# Fitting a minibinder around a loop tryptophan

A tryptophan sits in a surface loop of a DUF1801 domain-containing protein from Actinomycetes, offering a partner both a broad aromatic face and a hydrogen bond donor. This protein is our target, and the binder is an 89-residue miniprotein. All structures and outcomes here come from comparing computed models of the interface, not from measurement.

Target sequence: MTADPQTVEGYFAALPEATRTALQEVRSTLHDAIPGAQEKISYGIPTLTLRGRNVVSFAGWAKHLSIYPIPAAPEGSELAQRLEAHRSGRGTLKFPLSEPVPLDLVRAVGVLFADQAAGTDPLS

Starting binder: NFRFRRKMKLNEEEKEMLKELVENASEYRKAVKKARERGYSSIPLDVVYEIFEEAEELEESDEEVALELLNYFSAEELAEFFKEVLAMQ

Backbone model:
Amino acid sequence: MTADPQTVEGYFAALPEATRTALQEVRSTLHDAIPGAQEKISYGIPTLTLRGRNVVSFAGWAKHLSIYPIPAAPEGSELAQRLEAHRSGRGTLKFPLSEPVPLDLVRAVGVLFADQAAGTDPLS
Amino acid sequence: NFRFRRKMKLNEEEKEMLKELVENASEYRKAVKKARERGYSSIPLDVVYEIFEEAEELEESDEEVALELLNYFSAEELAEFFKEVLAMQ
């Protein structure tokens, strides 16, 4: 690759069809949950930003999707338990393509990230 | 277009990194896996880990994996990344 910038649309175009379709649903769900988010490529993968700060990254792989990082949820909550069921390593949420992606959970992840971003700005 | 990305001409720094990645492929994969097992996490570590795991599933050659790493990261970023991961051991 020479001078062409890496773009989110270019990233999606290179994905296998099944992965691309499922990741588009994740992408749309996260945008809905994080009003005002913009997109860029960071570390080679799609990343949503608010006010110039990275908020959440997501990627498609041959047999699963991933979201990075894992947001903090209240200890012992049902949400924390659902997130744990998808945890891979310390910082990855993993969603196998062999199963429907739980978009309600993805939305909850987006809401947590949006709340955390708003909590760092006292005037928002 | 991503298909042309895989046929890109590498500059001298990228050619040297490609050679290093291929020559050290086994050591680098082991270091990344070990860092994950010990609880280290960062987005670049996690992305590299997934590239390696996918490469194993798809039975990609060491050269194909090295080119994929250069699609995600600059040669300078990869050099610093692997220096840091090896130091975690």
């Amino acid at each position: 690759m020479t001078a062409d910038p890496q773009t989110v649309e270019g990233y999606f175009a290179a994905l296998p069809e099944a992965t691309r379709t499922a990741l588009q649903e994740v992408r749309s769900t996260l945008h809905d949950a994080i009003p005002g988010a913009q997109e860029k490529i960071s570390y080679g993968i799609p990343t949503l930003t608010l006010r110039g700060r990275n908020v959440v990254s997501f990627a498609g792989w041959a047999k699963h999707l991933s979201i990075y990082p894992i947001p903090a949820a209240p200890e012992g909550s049902e949400l924390a338990q659902r997130l744990e069921a998808h945890r891979s390593g310390r910082g990855t949420l993993k969603f196998p393509l062999s199963e429907p992606v739980p978009l309600d959970l993805v939305r909850a992840v987006g809401v947590l990230f949006a709340d955390q971003a708003a909590g760092t700005d006292p005037l928002s | 277009n991503f298909r042309f990305r895989r046929k890109m001409k590498l500059n001298e720094e990228e050619k040297e990194m490609l050679k290093e990645l291929v020559e050290n492929a086994s050591e680098y994969r082991k270091a990344v896996k070990k860092a994950r097992e010990r609880g280290y996490s960062s987005i670049p570590l996690d992305v590299v880990y997934e590239i390696f795991e996918e490469a194993e599933e798809l039975e990609e050659s060491d050269e194909e994996v090295a080119l994929e790493l250069l699609n995600y990261f600059s040669a300078e970023e990869l050099a610093e990344f692997f220096k840091e991961v090896l130091a975690m051991q």

The binder's second helix lies across target Tyr43, Trp61 and Tyr68. Its first helix and the following loop meet the target loop around Ser88 to Gly91, while its third helix reaches target Gly44 and Ile45. Each variant is made from the running best, initially this starting design, and compared with it.

## The central helix and the N-terminal loop

The first replacement is Glu50 to Asp, in the binder's second helix. The glutamate hydrogen bonds to target Trp61, His64, Ser66 and Tyr68. The prediction: essentially no change in binding. Aspartate keeps those bonds as the pose shifts, bringing binder Val47 against target Tyr68 and binder Glu53 into a salt bridge with target Lys94. Either acid seems to suit this cluster of donors, and the starting design stays.

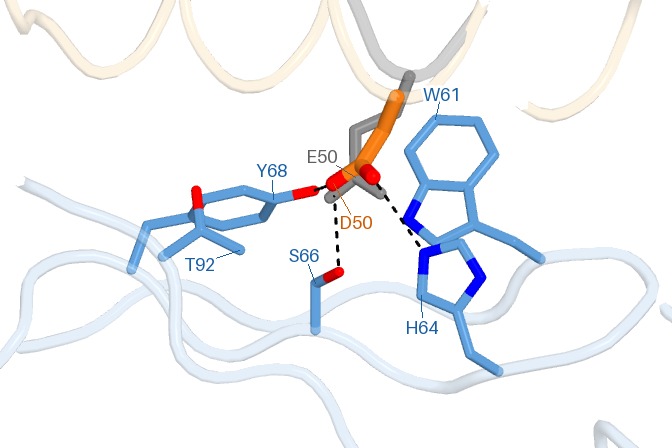
Binder Glu50 (gray) to Asp (orange), with target residues including Trp61, His64, Ser66 and Tyr68 in blue. Here and below, any dashes link polar atoms that lie close in one sampled model; the text counts only contacts that most of the models share.

Phe4 to Tyr adds a hydroxyl to a binder loop residue with no lasting target contact. There is reason to expect that this makes binding weaker. The tyrosine only grazes target Ala14, and the contacts do not explain the decline.

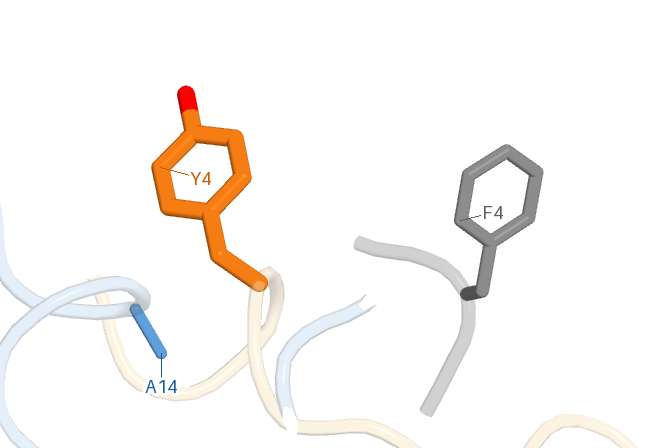
Phe4 to Tyr beside target Ala14, with the old binder overlaid on the new pose.

The next variant combines Arg5 to Phe, Asp46 to Asn and Glu50 to Asp. Binder Arg5 has no regular partner, Asp46 rests against target Tyr68, and Glu50 occupies the donor cluster. This variant's predicted grip is looser than before. Phe5 meets target Pro5 and Ala14, Asn46 bonds to target Thr92, and Asp50 lacks the bond to target His64. Since Asp50 alone was tolerated, suspicion falls on the other replacements or their combination.

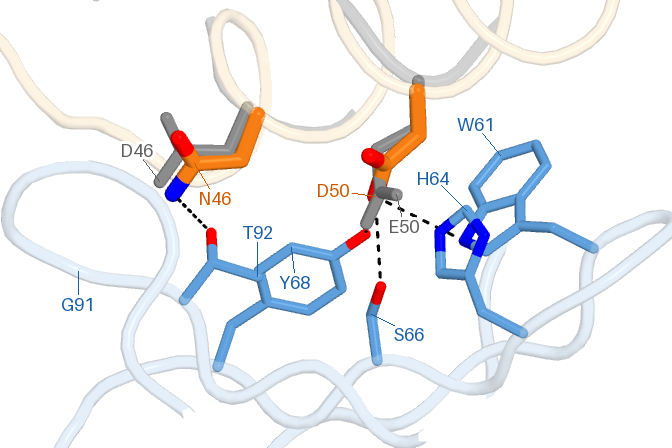
Glu50 to Asp and Asp46 to Asn, near target Trp61, His64, Tyr68 and Thr92.

## Beside the target's glycine-rich loop

Arg36 to Lys changes a residue in the binder's first helix that hydrogen bonds to target Ser88. With lysine present, the binder's hold is expected to loosen greatly. Lysine merely brushes target Ser88 and Thr92, the pose shifts, and binder Gly39, Ser41 and Glu50 lose bonds to target Arg90, Gly91 and Trp61, respectively. Positive charge is apparently insufficient without arginine's reach and hydrogen bonding geometry.

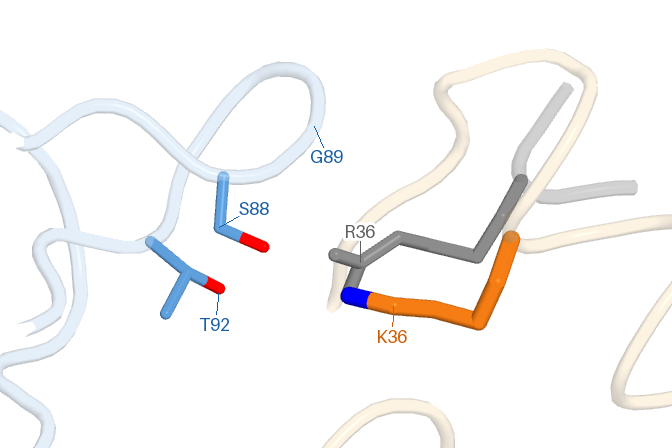
Arg36 to Lys beside target Ser88, Gly89 and Thr92.

Asp46 to Thr, where the binder's second helix leans on target Tyr68: a much worse binder, by prediction. Threonine still touches the ring, but the bond from binder Ser41 to the backbone of target Gly91 disappears. The lost charge or the branch close to the helix backbone may unsettle this corner.

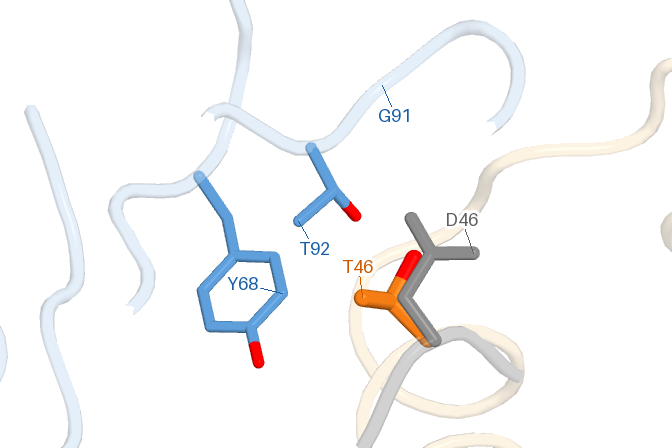
Asp46 to Thr with target Tyr68, Gly91 and Thr92.

Asp46 to Ile makes that same neighbor of target Tyr68 hydrophobic. There is reason to expect much weaker binding. The ring contact survives, but binder Ser41 again loses its bond, and binder Arg36 switches from target Ser88 to Thr92. Like threonine, isoleucine is uncharged and beta-branched, so either property could be responsible.

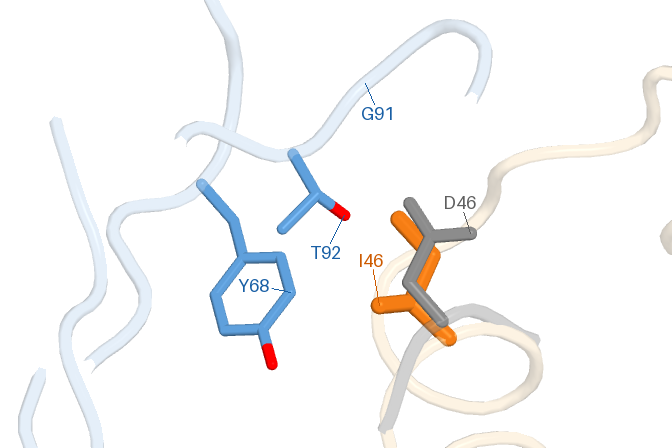
Asp46 to Ile with target Tyr68, Gly91 and Thr92.

## The binder's N-terminal edge

Arg5 to Phe now comes alone, at a binder loop position without a stable partner. This variant's modelled grip is looser than before. The ring makes only glancing contact with target Ala3, which offers no clear explanation, though this replacement may have contributed to the earlier combination's decline.

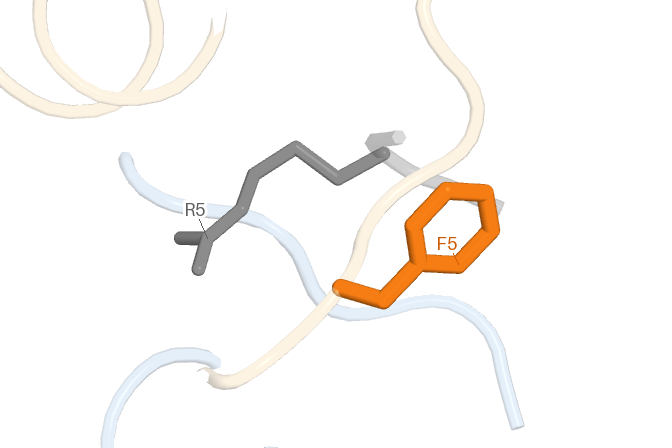
Arg5 to Phe, with the old binder overlaid on the new pose and no target residue near enough to show.

Phe2 to Leu removes a binder ring that skims target Ala14. With leucine present, the binder's hold is predicted to stay about the same. The faint contact vanishes, suggesting it was worth little. The starting design remains the running best.

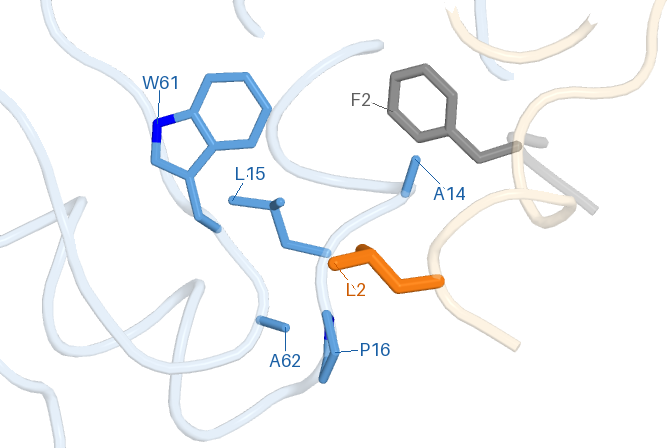
Phe2 to Leu near target Ala14, Leu15 and Pro16, with the old binder overlaid on the new pose.

## Along the second helix

Phe4 to Tyr, Pro44 to Ile and Glu50 to Asp arrive together. Binder Phe4 has no settled contact, Pro44 rests on target Tyr43, and Glu50 bonds to the donor cluster. The prediction: a better binder, and all three replacements carry forward.

Asp50 keeps the cluster's bonds, again accompanied by binder Val47 touching target Tyr68 and binder Glu53 pairing with target Lys94. Tyr4 lightly touches target Ala14, as Ile44 does target Tyr43. Neither Tyr4 nor Asp50 helped alone, so perhaps replacing proline lets the helix settle around the shorter acid, but Ile44's own contribution is not isolated.

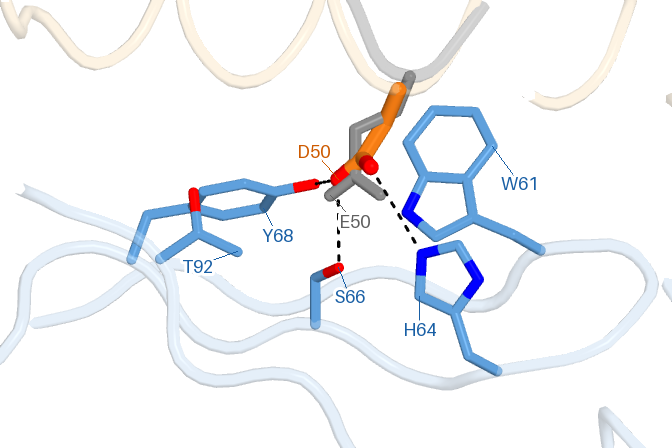
Glu50 to Asp within the combined variant, facing target Trp61, His64, Ser66 and Tyr68.

Asp50 to Ser, Glu53 to Val and Glu57 to Leu replace binder acids that meet the target's donor cluster, Lys94 and Lys63, respectively. There is reason to expect that this makes binding far weaker. No reliable bound arrangement emerges. Lost charge pairing and hydrogen bonding are plausible causes, though the replacements cannot be judged separately.

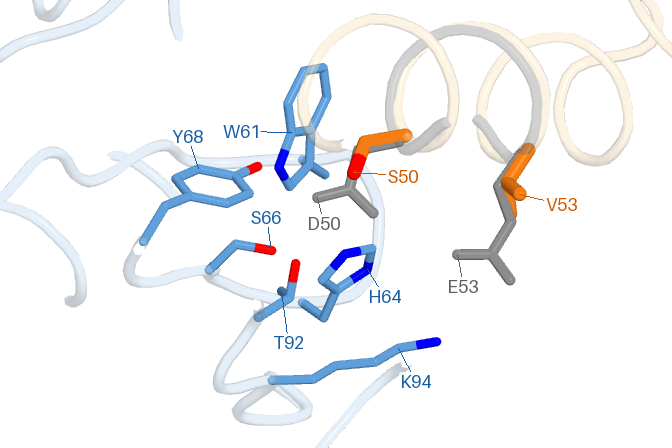
Asp50 to Ser and Glu53 to Val, overlaid on the earlier pose near target Trp61, Tyr68 and Lys94.

Next come Arg3 to Gln, Glu54 to Tyr and Glu57 to Asp. Binder Arg3 grazes target Ala14 and Trp61, Glu54 lies against target Trp61 and bonds to the Ala62 backbone, and Glu57 touches target Lys63. The variant's predicted grip is much looser than before. Gln3 has no lasting contact, Asp57 keeps its partner, and Tyr54 retains the packing without the backbone bond. That missing bond is one possible cause.

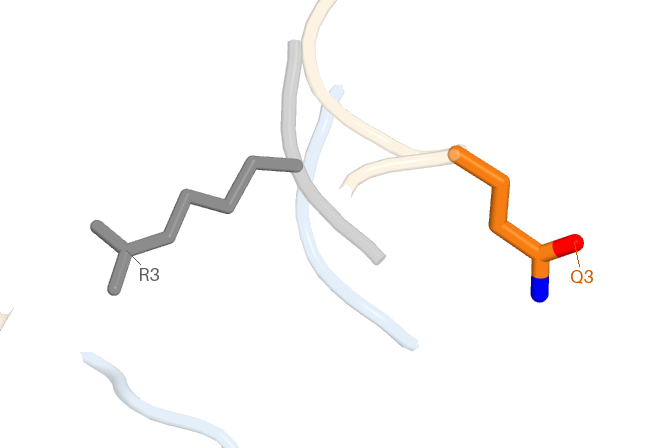
Arg3 to Gln, with the old binder overlaid on the new pose and no target residue near enough to show.

Ile43 to Trp enlarges a binder side chain nestled against target Tyr43 and Tyr68. Provided tryptophan is present, the binder's computed hold will loosen sharply. The binder can no longer be placed with confidence, probably because the double ring is too bulky for this space.

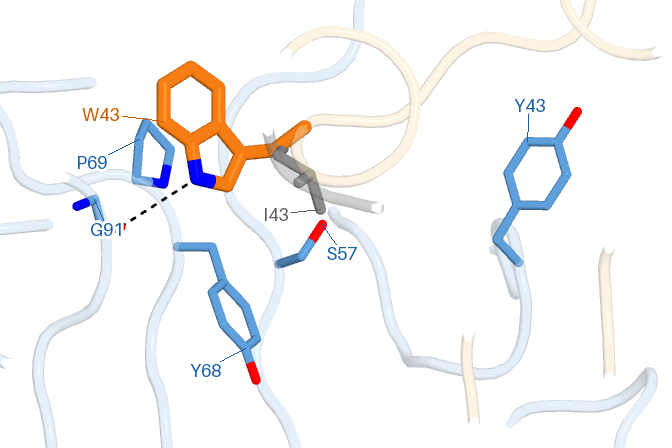
Ile43 to Trp among target Tyr43, Ser57, Tyr68 and Pro69.

Another variant joins Lys7 to Tyr, Asp50 to Val and Leu70 to Asn. Of these binder residues, only Asp50 steadily engages the target, at the donor cluster. The prediction: a far worse binder. There is no dependable pose to inspect. Valine's side chain cannot accept hydrogen bonds, a likely cost, but losing leucine could also disturb the binder's third helix.

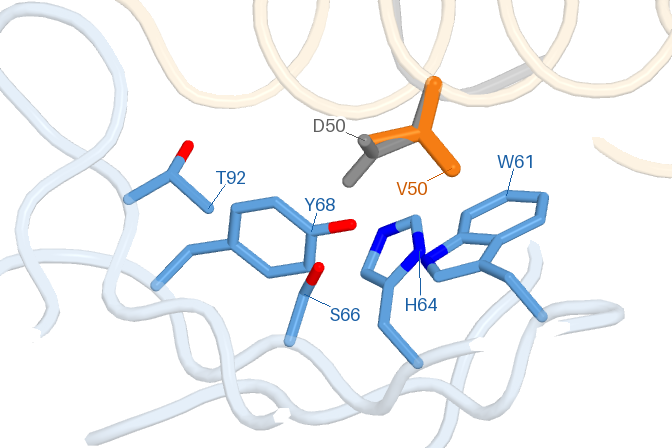
Asp50 to Val, overlaid on the earlier pose beside target Trp61, His64, Ser66 and Tyr68.

Ile43 to Pro revisits the binder's contact with target Tyr43 and Tyr68. There is reason to expect weaker binding. Proline keeps the first tyrosine but loses the second. Together with the tryptophan result, this suggests a space for a medium-sized hydrophobic group that spans both rings.

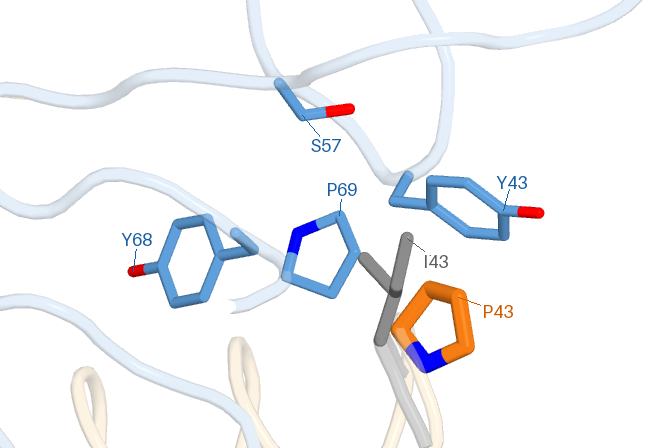
Ile43 to Pro among target Tyr43, Ser57, Tyr68 and Pro69.

## Around target Gly44

Tyr72 to His alters a residue in the binder's third helix that covers target Gly44, Ile45 and Trp61. This variant's predicted grip is tighter than before. Histidine sits against target Tyr43 and Gly44, and its backbone hydrogen bonds to that glycine's backbone. The smaller ring may let the main chains approach each other. His72 joins the running best.

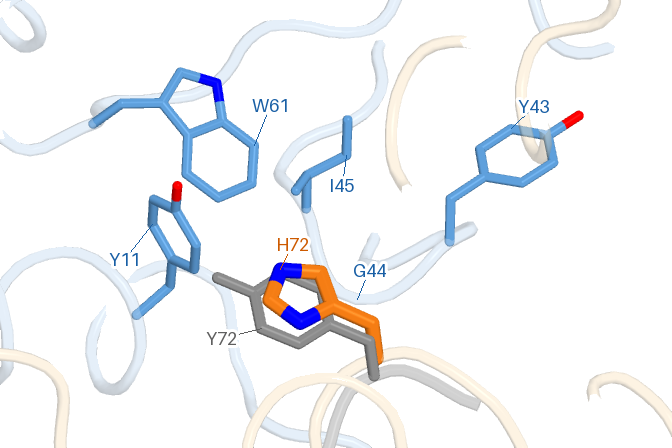
Tyr72 to His near target Tyr43, Gly44, Ile45 and Trp61.

Val47 to His changes a binder residue now touching target Trp61 and Tyr68. With this histidine present, the hold is expected to loosen greatly. His47 bonds to the backbone of target Tyr43 and contacts Gly44, Ile45 and Trp61. Meanwhile, binder His72 trades its main-chain bond for a side-chain one, and binder Ser41 loses its bond to target Gly91. The larger residue seems to gain contacts at its neighbors' expense.

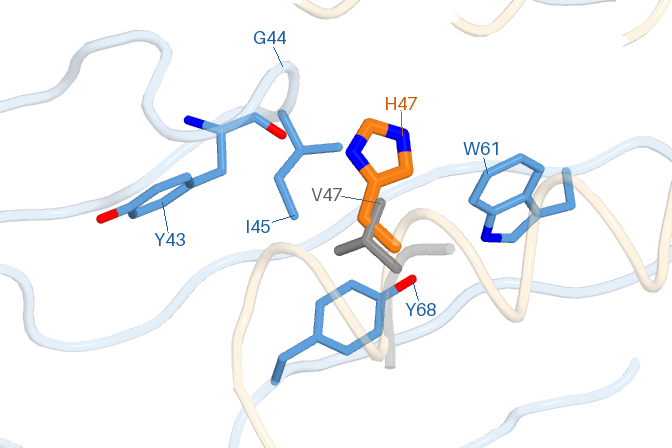
Val47 to His among target Tyr43, Gly44, Ile45, Trp61 and Tyr68.

## Polar contacts and the periphery

Arg3 to Met, Tyr4 to Ile and Asp50 to Asn change two binder residues that skim the target around Ala14, plus the acid in the donor cluster. The prediction: a much worse binder. Met3 keeps its faint contacts, Ile4 disengages, and Asn50 bonds to target His64 and Tyr68 but not Trp61 or Ser66. An amide replaces an acceptor oxygen with a donor, which could explain the thinner network, although the loop replacements may contribute.

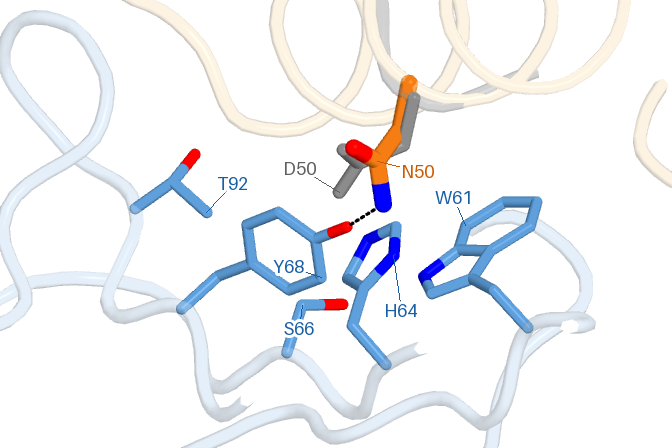
Asp50 to Asn facing target Trp61, His64, Ser66 and Tyr68.

Arg36 to Leu, Glu53 to Asn and Glu54 to Asp alter the binder's links to target Ser88, Lys94 and Ala62, respectively. There is reason to expect that this makes binding weaker. Asp54 preserves its contacts, while Leu36 and Asn53 lose their partners and binder Ser41 loses its bond to target Gly91. Those losses probably matter more than shortening the acid.

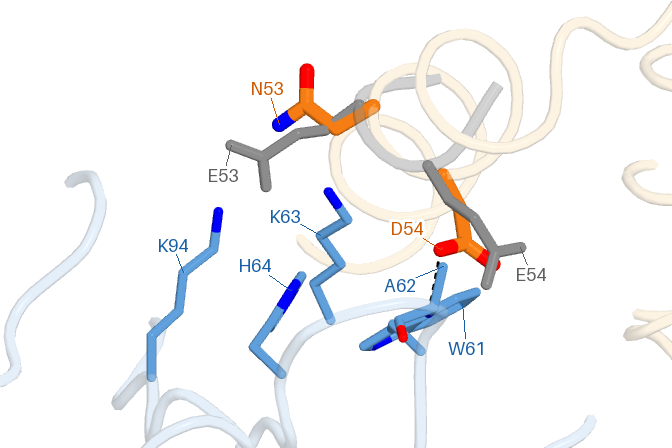
Glu54 to Asp and Glu53 to Asn near target Trp61, Ala62 and Lys94.

Asn11 to Lys adds charge at a binder loop position with no persistent target contact. The variant's modelled grip is scarcely tighter or looser than before. Lysine finds no partner either, which likely explains the indifference, and it is not kept.

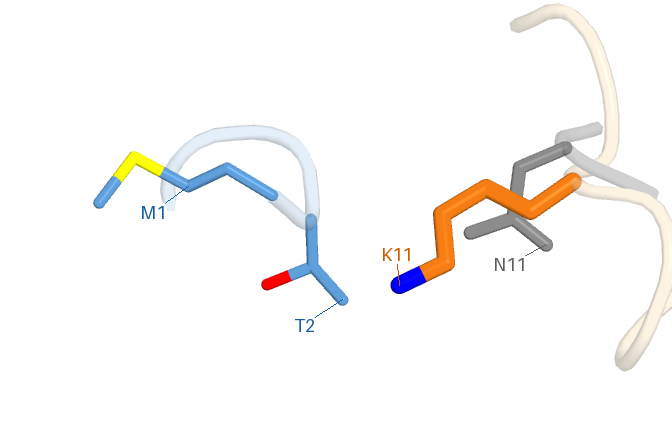
Asn11 to Lys with target Met1 and Thr2.

## The whole interface

The best design overall carries Phe4 to Tyr, Pro44 to Ile, Glu50 to Asp and Tyr72 to His. It is predicted to bind far better than the start, with a confidently modelled interface.

Final binder: NFRYRRKMKLNEEEKEMLKELVENASEYRKAVKKARERGYSSIILDVVYDIFEEAEELEESDEEVALELLNHFSAEELAEFFKEVLAMQ

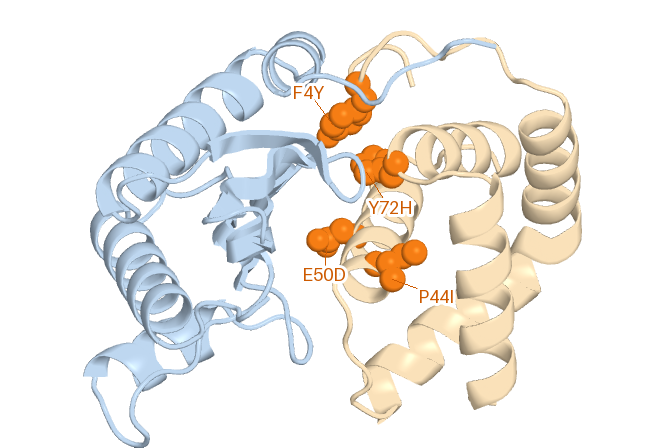
The final complex, with the target pale blue, the binder pale orange and side chains changed from the start as orange spheres.

The predictions favor an acid at binder position 50, accepting hydrogen bonds from target Trp61, His64, Ser66 and Tyr68. Acids at binder positions 53 and 54 appear to support it through target Lys94 and the Ala62 backbone, though evidence against removing any of these acids comes only from combined replacements. Against the target's aromatic rings, the models prefer the binder's modest hydrophobic Ile43 and Val47, with His72 pairing its backbone with target Gly44.

On the other flank, they favor binder Arg36 and Asp46, along with the bond from binder Ser41 to target Gly91, whose loss repeatedly accompanies weaker predicted binding. They argue against lysine at binder position 36, tryptophan or proline at 43, uncharged beta-branched residues at 46, histidine at 47 and a neutral side chain at 50.